User: The target is the YqcC-like domain-containing protein from Ferrimonas balearica.

Target sequence: MPHSAPISVTLDAIEHAMKVAGLWQTVPPSPEALASSQPFCCDTLTFEQWCQWILLPRLRALLDAGMPLPGNAAMAPMGEEMWRGRPECEPVLEQLRLLDNQLSGTPE

Starting nanobody, numbered sequentially: DVQLVESGGGLVQPGGSLRLSCAASESIFRSNDMAWYRQGPGEQRELVAVILIGLGTKYADSVKGRFTISRDNAKNMVYLLMSNLRPEDTAVYYCNRLTGGPWGQGTQVTVSS

Folding the sequences together gives this model.
């Protein structure tokens, strides 16, 4: 049932929901911040920066190339923790939950 | 300013092995997922292997189990170990970021009996 087109729709919905929630920035993080070797760049980026500048470009590039997507990401739990108490982020979380489910159904 | 230099290609028999190397400038290499692409005669450039920061490696179905991508962050180097090579692997091989950018000259791999 799900194809790469449904995942790309979810990625677009994440971007839209982030813009509505005020999480989308126009100025990228520094190259040093993007160079973190820590999971989610947790020492240098906010989670929303990681989504915007790492996650979405990576997944879009993999989809465009017809490559396997990572199947073990758990983005929604991270967002639930980092955005606790921020109801404006709930539409983003809904899309991240959908993405996590879609990625879990796409074995390498 | 030379940003990407691929090397290690050559002529090899079917079933053989080669190791490709890519020297990347720090601006290309640092903070980026790195990939190998190839372009066969009359074909579009295609991604064959990627190493994702924090998530490991992914491969195109046509090379899975035969190719291994790796990186050396201290030297800004990316490698592609190719084994059990087949004639359809004949191509010019390029390295780059997963999201693309300027391209090097590539390195020719020819698999012929």
């Amino acid at each position: 049932m799900p194809h790469s087109a449904p995942i790309s729709v979810t990625l677009d919905a994440i971007e839209h929901a982030m813009k509505v929630a005020g999480l989308w920035q126009t100025v990228p993080p520094s190259p040093e911040a993007l160079a973190s070797s820590q999971p989610f760049c947790c020492d240098t980026l906010t989670f929303e920066q990681w989504c915007q500048w790492i996650l979405l470009p990576r997944l879009r590039a993999l989809l465009d190339a017809g490559m396997p997507l990572p199947g073990n990401a758990a983005m929604a739990p991270m967002g639930e923790e980092m955005w606790r108490g921020r109801p404006e982020c709930e539409p983003v979380l809904e899309q991240l939950r959908l993405l996590d489910n879609q990625l879990s159904g796409t074995p390498e | 300013d030379v940003q990407l230099v691929e090397s290690g290609g050559g002529l090899v028999q079917p079933g053989g092995s080669l190791r490709l190397s890519c020297a990347a400038s720090e601006s290309i290499f640092r903070s980026n997922d790195m990939a190998w692409y190839r372009q066969g005669p009359g074909e579009q450039r295609e991604l064959v292997a990627v190493i994702l920061i924090g998530l490991g490696t992914k491969y195109a179905d046509s090379v899975k189990g035969r190719f291994t991508i790796s990186r050396d962050n201290a030297k800004n180097m990316v490698y592609l170990l190719m084994s059990n090579l087949r004639p359809e692997d004949t191509a010019v091989y390029y390295c780059n970021r997963l999201t693309g950018g300027p391209w090097g000259q590539g390195t020719q791999v020819t698999v012929s009996s």

Advisor: All structures and outcomes here come from computation, with nothing measured experimentally.

User: The first round mutates the nanobody's leucine 55 to isoleucine, threonine 57 to methionine and lysine 58 to glycine. What happens?

Advisor: The modelled interaction gets much weaker, and no reliable pose emerges. In the starting design, Leu55 rests against the target's Arg58 and Pro70, Lys58 meets its Pro68, and Thr57 has no steady partner. Glycine leaves no side chain to cover Pro68, a possible cause. The starting design remains the template.

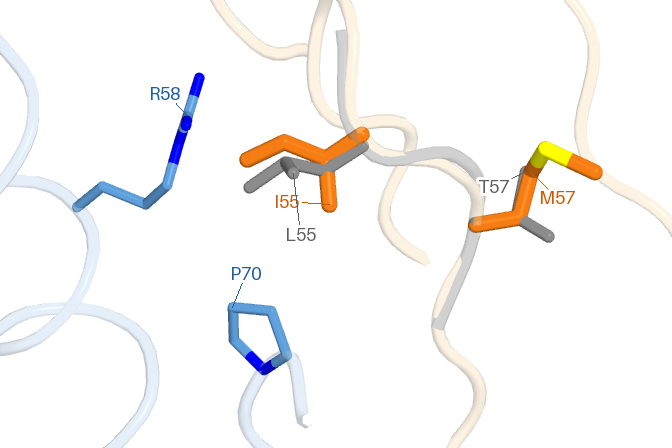
Leucine 55 to isoleucine and threonine 57 to methionine, overlaid on the template's pose near target Arg58 and Pro70, with old side chains gray, new ones orange and the target blue. These views use one predicted model apiece and draw its polar contacts as dashes; the text follows the consensus of the predictions, so the two can differ.

User: What about arginine 30 to alanine, leucine 52 to aspartate and threonine 99 to leucine?

Advisor: The predicted interaction weakens sharply, leaving the placement uncertain. In the template, Arg30 meets the target's Ala35, Thr99 grazes its Pro57 and Ala61, and Leu52 lies against its Arg58 and Leu62. Aspartate would put a charge beside that nonpolar leucine, which may be costly. None is kept.

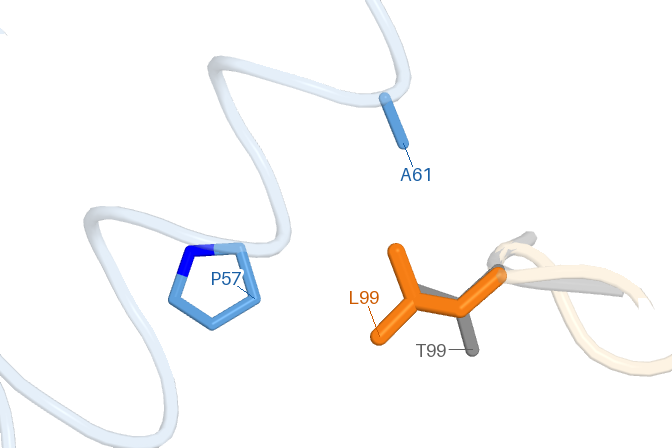
Threonine 99 to leucine, overlaid on the template's pose near target Pro57 and Ala61.

User: Isoleucine 53 to arginine, with lysine 58 to tryptophan?

Advisor: This pair also gives a far weaker modelled interaction, with no dependable pose. Ile53 has a backbone hydrogen bond with the target's Arg58, so arginine might bring like charges together. Tryptophan may be too bulky beside the target's Pro68. The template stands.

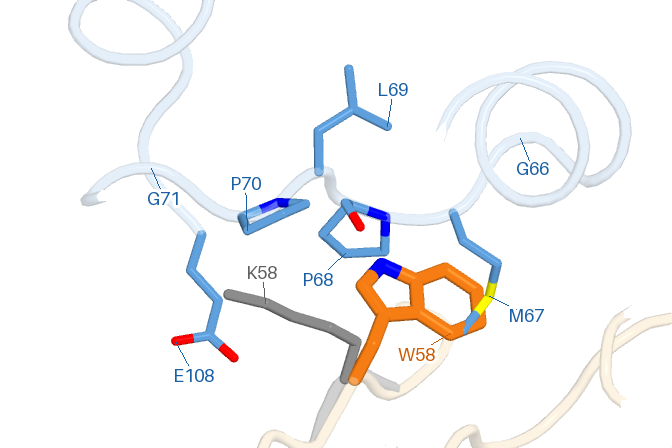
Lysine 58 to tryptophan, overlaid on the template's pose near target Met67, Pro68 and Pro70.

User: And threonine 57 to serine plus leucine 98 to isoleucine?

Advisor: The modelled interaction gets weaker, so both are dropped. Position 57 has no steady partner either way. In CDR3, Leu98 fits against the target's helical Arg58, Ala61 and Leu62, whereas isoleucine, branching closer to the backbone, misses Leu62. That loss may outweigh a new salt bridge from Arg30 to the target's Glu32 and new packing of Val50 against its Leu62 and Met67.

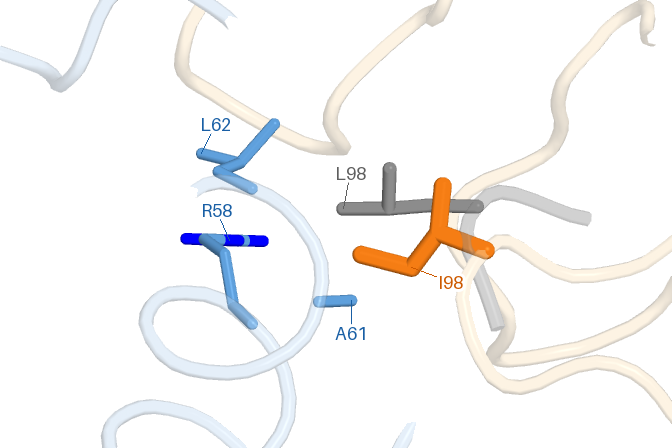
Leucine 98 to isoleucine, beside target Arg58, Ala61 and Leu62.

User: How about serine 31 to glycine, isoleucine 53 to glutamate and lysine 58 to arginine?

Advisor: Together they strengthen the modelled interaction, and this becomes the template. The nanobody's new Arg58 lies against the target's Met67 and Pro68, hydrogen-bonds to the Pro68 backbone and forms a salt bridge with Glu108. This plausibly offsets losses elsewhere: Gly31 only brushes the target's Leu34 and Ala35, and Glu53 lacks the backbone hydrogen bond.

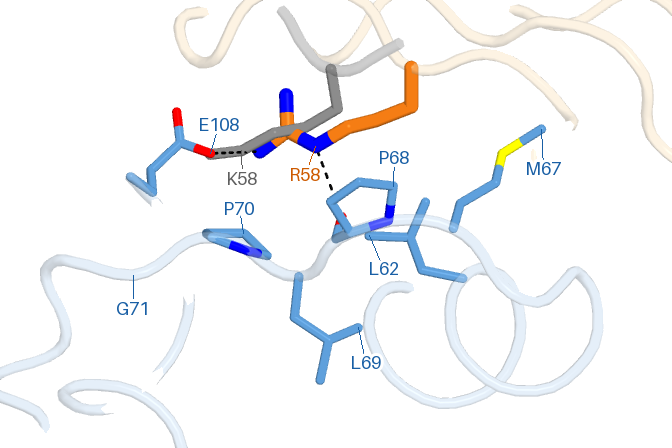
Lysine 58 to arginine, beside target Met67, Pro68 and Glu108.

User: Next, arginine 30 to isoleucine, leucine 55 to valine and arginine 58 back to lysine?

Advisor: The predicted interaction gets stronger, and all three carry forward. Ile30 shifts from the target's Ala35 to its Pro31, a good nonpolar match, and Glu53 recovers the backbone hydrogen bond with the target's Arg58. Yet Val55 only skims the target's Arg58 and Pro70, and Lys58 retains just Pro68, so the contacts explain the gain only partly.

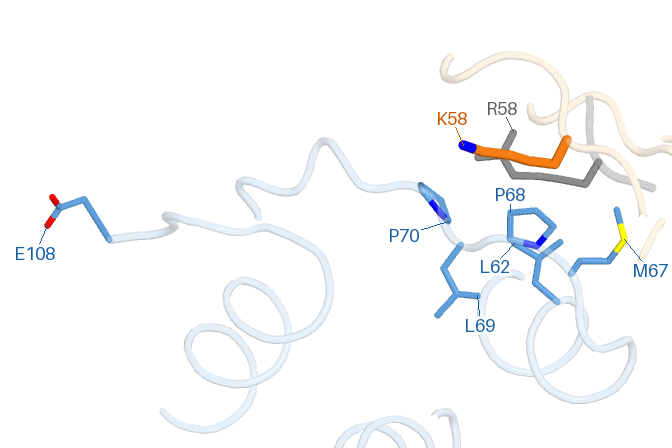
Arginine 58 to lysine, beside target Met67, Pro68 and Glu108.

User: What comes of glutamate 53 to serine and threonine 99 to valine?

Advisor: A stronger modelled interaction, and a new template. Ser53 preserves the backbone hydrogen bond. Where Thr99 only grazed the target's Pro57 and Ala61, Val99 settles against Pro57. Trading a hydroxyl for a methyl should suit that nonpolar ring, though either mutation could contribute.

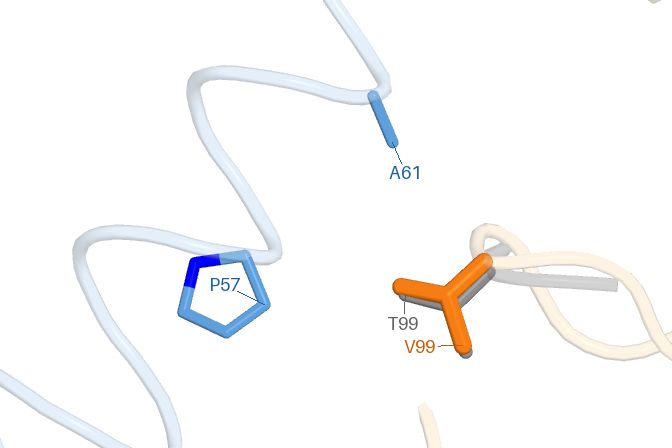
Threonine 99 to valine, beside target Pro57 and Ala61.

User: Glycine 31 to proline, valine 55 to isoleucine and leucine 98 to phenylalanine?

Advisor: The modelled interaction becomes much weaker, without a trustworthy pose, and the template stays. Gly31 and Val55 touch the target only lightly, but Leu98 sits against its helix, where an aromatic ring may not fit. Proline could also distort CDR1.

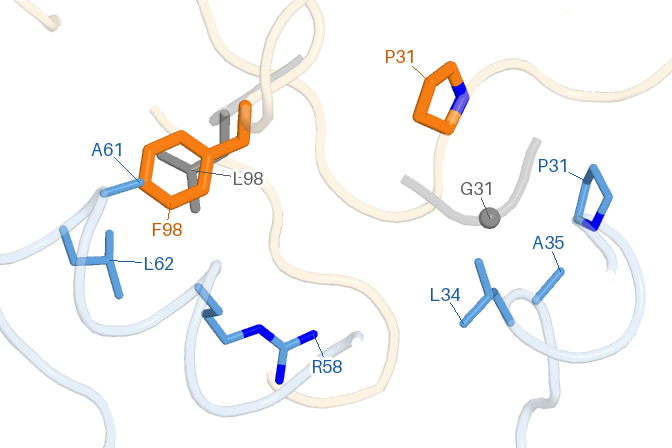
Leucine 98 to phenylalanine and glycine 31 to proline, overlaid on the template's pose near target Ala35, Arg58 and Leu62.

User: Suppose valine 55 goes to asparagine and leucine 98 to glutamate?

Advisor: Predicted binding falls steeply, and the pose is unresolved. Both mutations make nonpolar positions polar. Glutamate might seem a partner for the target's Arg58, but Leu98 also covers its Ala61 and Leu62, where burying a charge is probably unfavorable. Neither is kept.

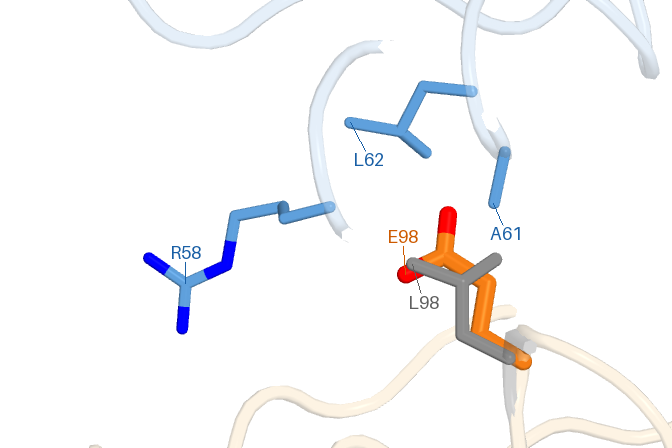
Leucine 98 to glutamate, overlaid on the template's pose near target Arg58, Ala61 and Leu62.

User: What about isoleucine 30 to arginine, glycine 31 to serine and lysine 58 to phenylalanine?

Advisor: The modelled interaction ends up far weaker, so the template is unchanged. Arg30 gives up the packing against the target's Pro31. However, Ser31 hydrogen-bonds to its Ala35 backbone, Phe58 extends from its Pro68 to Leu69 and Pro70, and Leu52 and Val55 also pack against that Pro70. These contacts don't account for so large a drop.

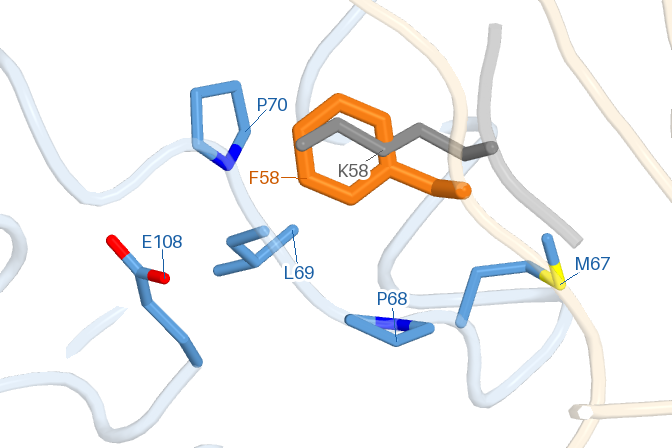
Lysine 58 to phenylalanine, beside target Pro68, Leu69 and Pro70.

User: And isoleucine 30 to arginine with serine 53 to tyrosine and leucine 98 to phenylalanine?

Advisor: Again the predicted interaction is much weaker, now with no credible pose. Ile30's fit against the target's Pro31 is at stake, and two large rings arrive at positions bordering its Arg58, possibly crowding it. All three are discarded.

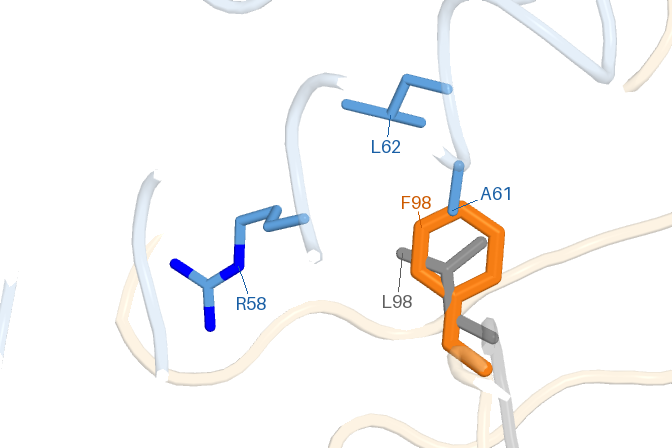
Leucine 98 to phenylalanine, with target Arg58, Ala61 and Leu62.

User: Glycine 31 to alanine, aspartate 33 to proline and tyrosine 59 to phenylalanine?

Advisor: These weaken the modelled interaction greatly, leave the pose in doubt and are not kept. Gly31 and Tyr59 make only glancing contacts, while Asp33 forms a salt bridge with the target's Arg58. Proline cannot supply that charge and restricts the backbone, making it the likeliest cause.

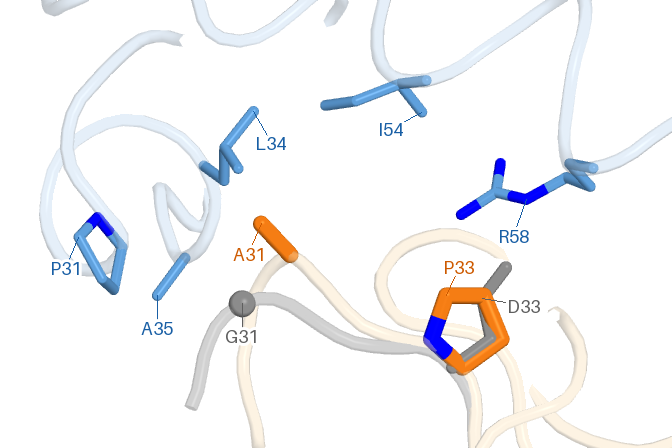
Glycine 31 to alanine and aspartate 33 to proline, overlaid on the template's pose near target Ala35 and Arg58.

User: How do glycine 31 to serine, leucine 52 to phenylalanine and lysine 58 to tryptophan fare?

Advisor: The modelled interaction is far weaker, with no settled placement, so the template holds. Gly31 makes little contact, but Leu52 already fits against the target's Arg58 and Leu62, and Lys58 against its Pro68. Two aromatic replacements may overfill that area.

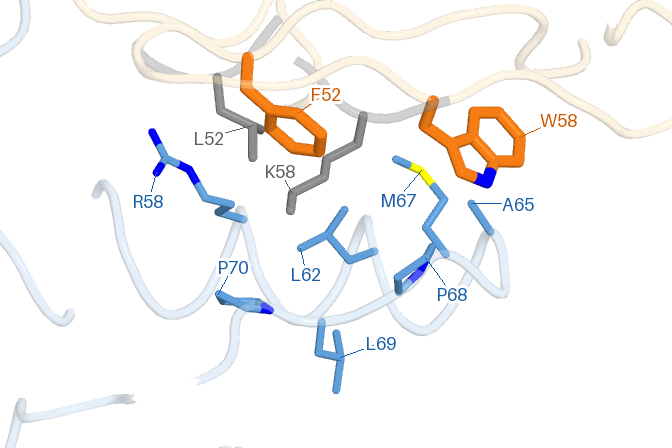
Lysine 58 to tryptophan and leucine 52 to phenylalanine, with target Arg58, Leu62 and Pro68.

User: Serine 53 to isoleucine, together with lysine 58 to leucine?

Advisor: The modelled interaction gets stronger, making this the template. Ile53 keeps the backbone hydrogen bond and adds packing against the target's Ala35. Where lysine met only the target's Pro68, Leu58 also reaches its Leu62 and Pro70, and Leu52 gains Pro70 too. A medium-sized hydrophobic side chain seems to suit this nonpolar patch, though the two mutations cannot be separated.

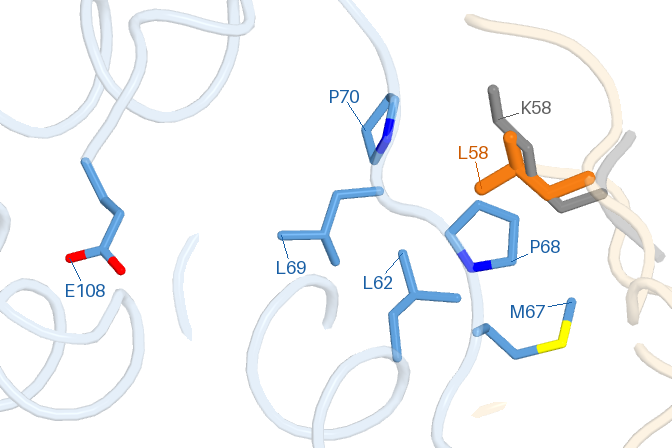
Lysine 58 to leucine, beside target Leu62, Pro68 and Pro70.

User: Then valine 55 to leucine and leucine 58 to phenylalanine?

Advisor: They weaken the predicted interaction and are left out. Leu55 presses against the target's Pro70, which valine only skimmed. But Phe58 keeps Pro70 alone, losing the target's Leu62 and Pro68, and Leu52 loses its own hold on Pro70. The flat ring probably fits less well than leucine.

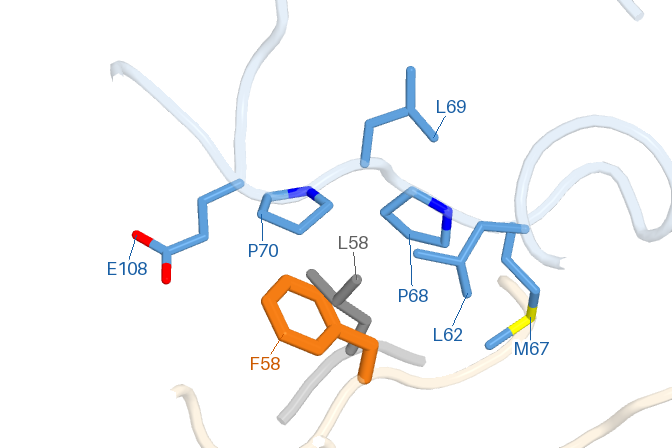
Leucine 58 to phenylalanine, beside target Leu62, Pro68 and Pro70.

User: What if leucine 58 goes to glycine and leucine 98 to threonine?

Advisor: A much weaker modelled interaction results, with no convincing pose. Both leucines contact the target's Leu62 and its surroundings, so shrinking them likely strips away much of the hydrophobic packing. The template keeps both leucines.

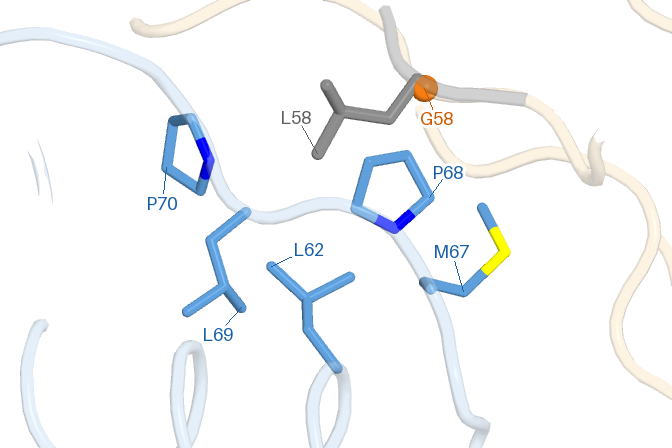
Leucine 58 to glycine, overlaid on the template's pose near target Leu62, Pro68 and Pro70.

User: And aspartate 33 to methionine, leucine 52 to isoleucine and leucine 58 to phenylalanine?

Advisor: The predicted interaction weakens drastically, and no firm pose remains. Methionine cannot form Asp33's salt bridge with the target's Arg58, while the other mutations reshape two side chains that meet its Pro70. Any of these could matter, and none carries forward.

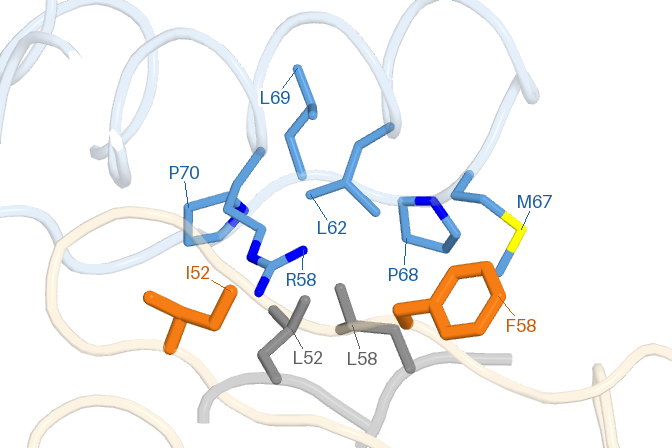
Leucine 58 to phenylalanine and leucine 52 to isoleucine, with target Arg58, Leu62 and Pro70.

User: Which design comes out best overall?

Advisor: The template from round 14, with a confidently predicted interface and a far stronger modelled interaction than the start. It differs by Ile30, Gly31, Val55, Leu58 and Val99.

Its sequence: DVQLVESGGGLVQPGGSLRLSCAASESIFIGNDMAWYRQGPGEQRELVAVILIGVGTLYADSVKGRFTISRDNAKNMVYLLMSNLRPEDTAVYYCNRLVGGPWGQGTQVTVSS

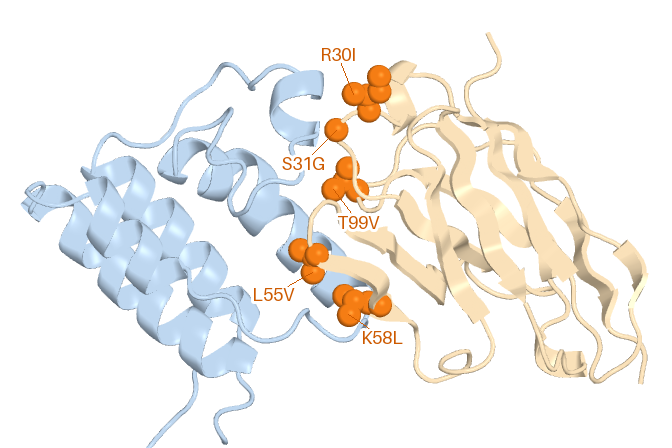
The final complex, with the target pale blue, the nanobody pale orange and side chains that differ from the start as orange spheres.

User: What does this target want from a binder?

Advisor: The predictions favor medium-sized aliphatic side chains around one salt bridge. The target's Arg58 is central: the nanobody's Asp33 pairs with its charge, and position 53 makes a backbone hydrogen bond to it with isoleucine, serine or glutamate.

Leucine is favored at nanobody position 98 for the target's Arg58, Ala61 and Leu62, at 52 for Arg58 and Pro70, and at 58 for Leu62, Pro68 and Pro70. Framework Leu47 covers the target's Ala65 and Met67, while Ile30, Ile53 and Val99 add nonpolar contact with its Pro31, Ala35 and Pro57, respectively.

The predictions argue against losing Asp33, replacing Leu52 or Leu98, or putting glycine or an aromatic ring at nanobody position 58. Since every round combines mutations, these preferences are inferred from groups of changes.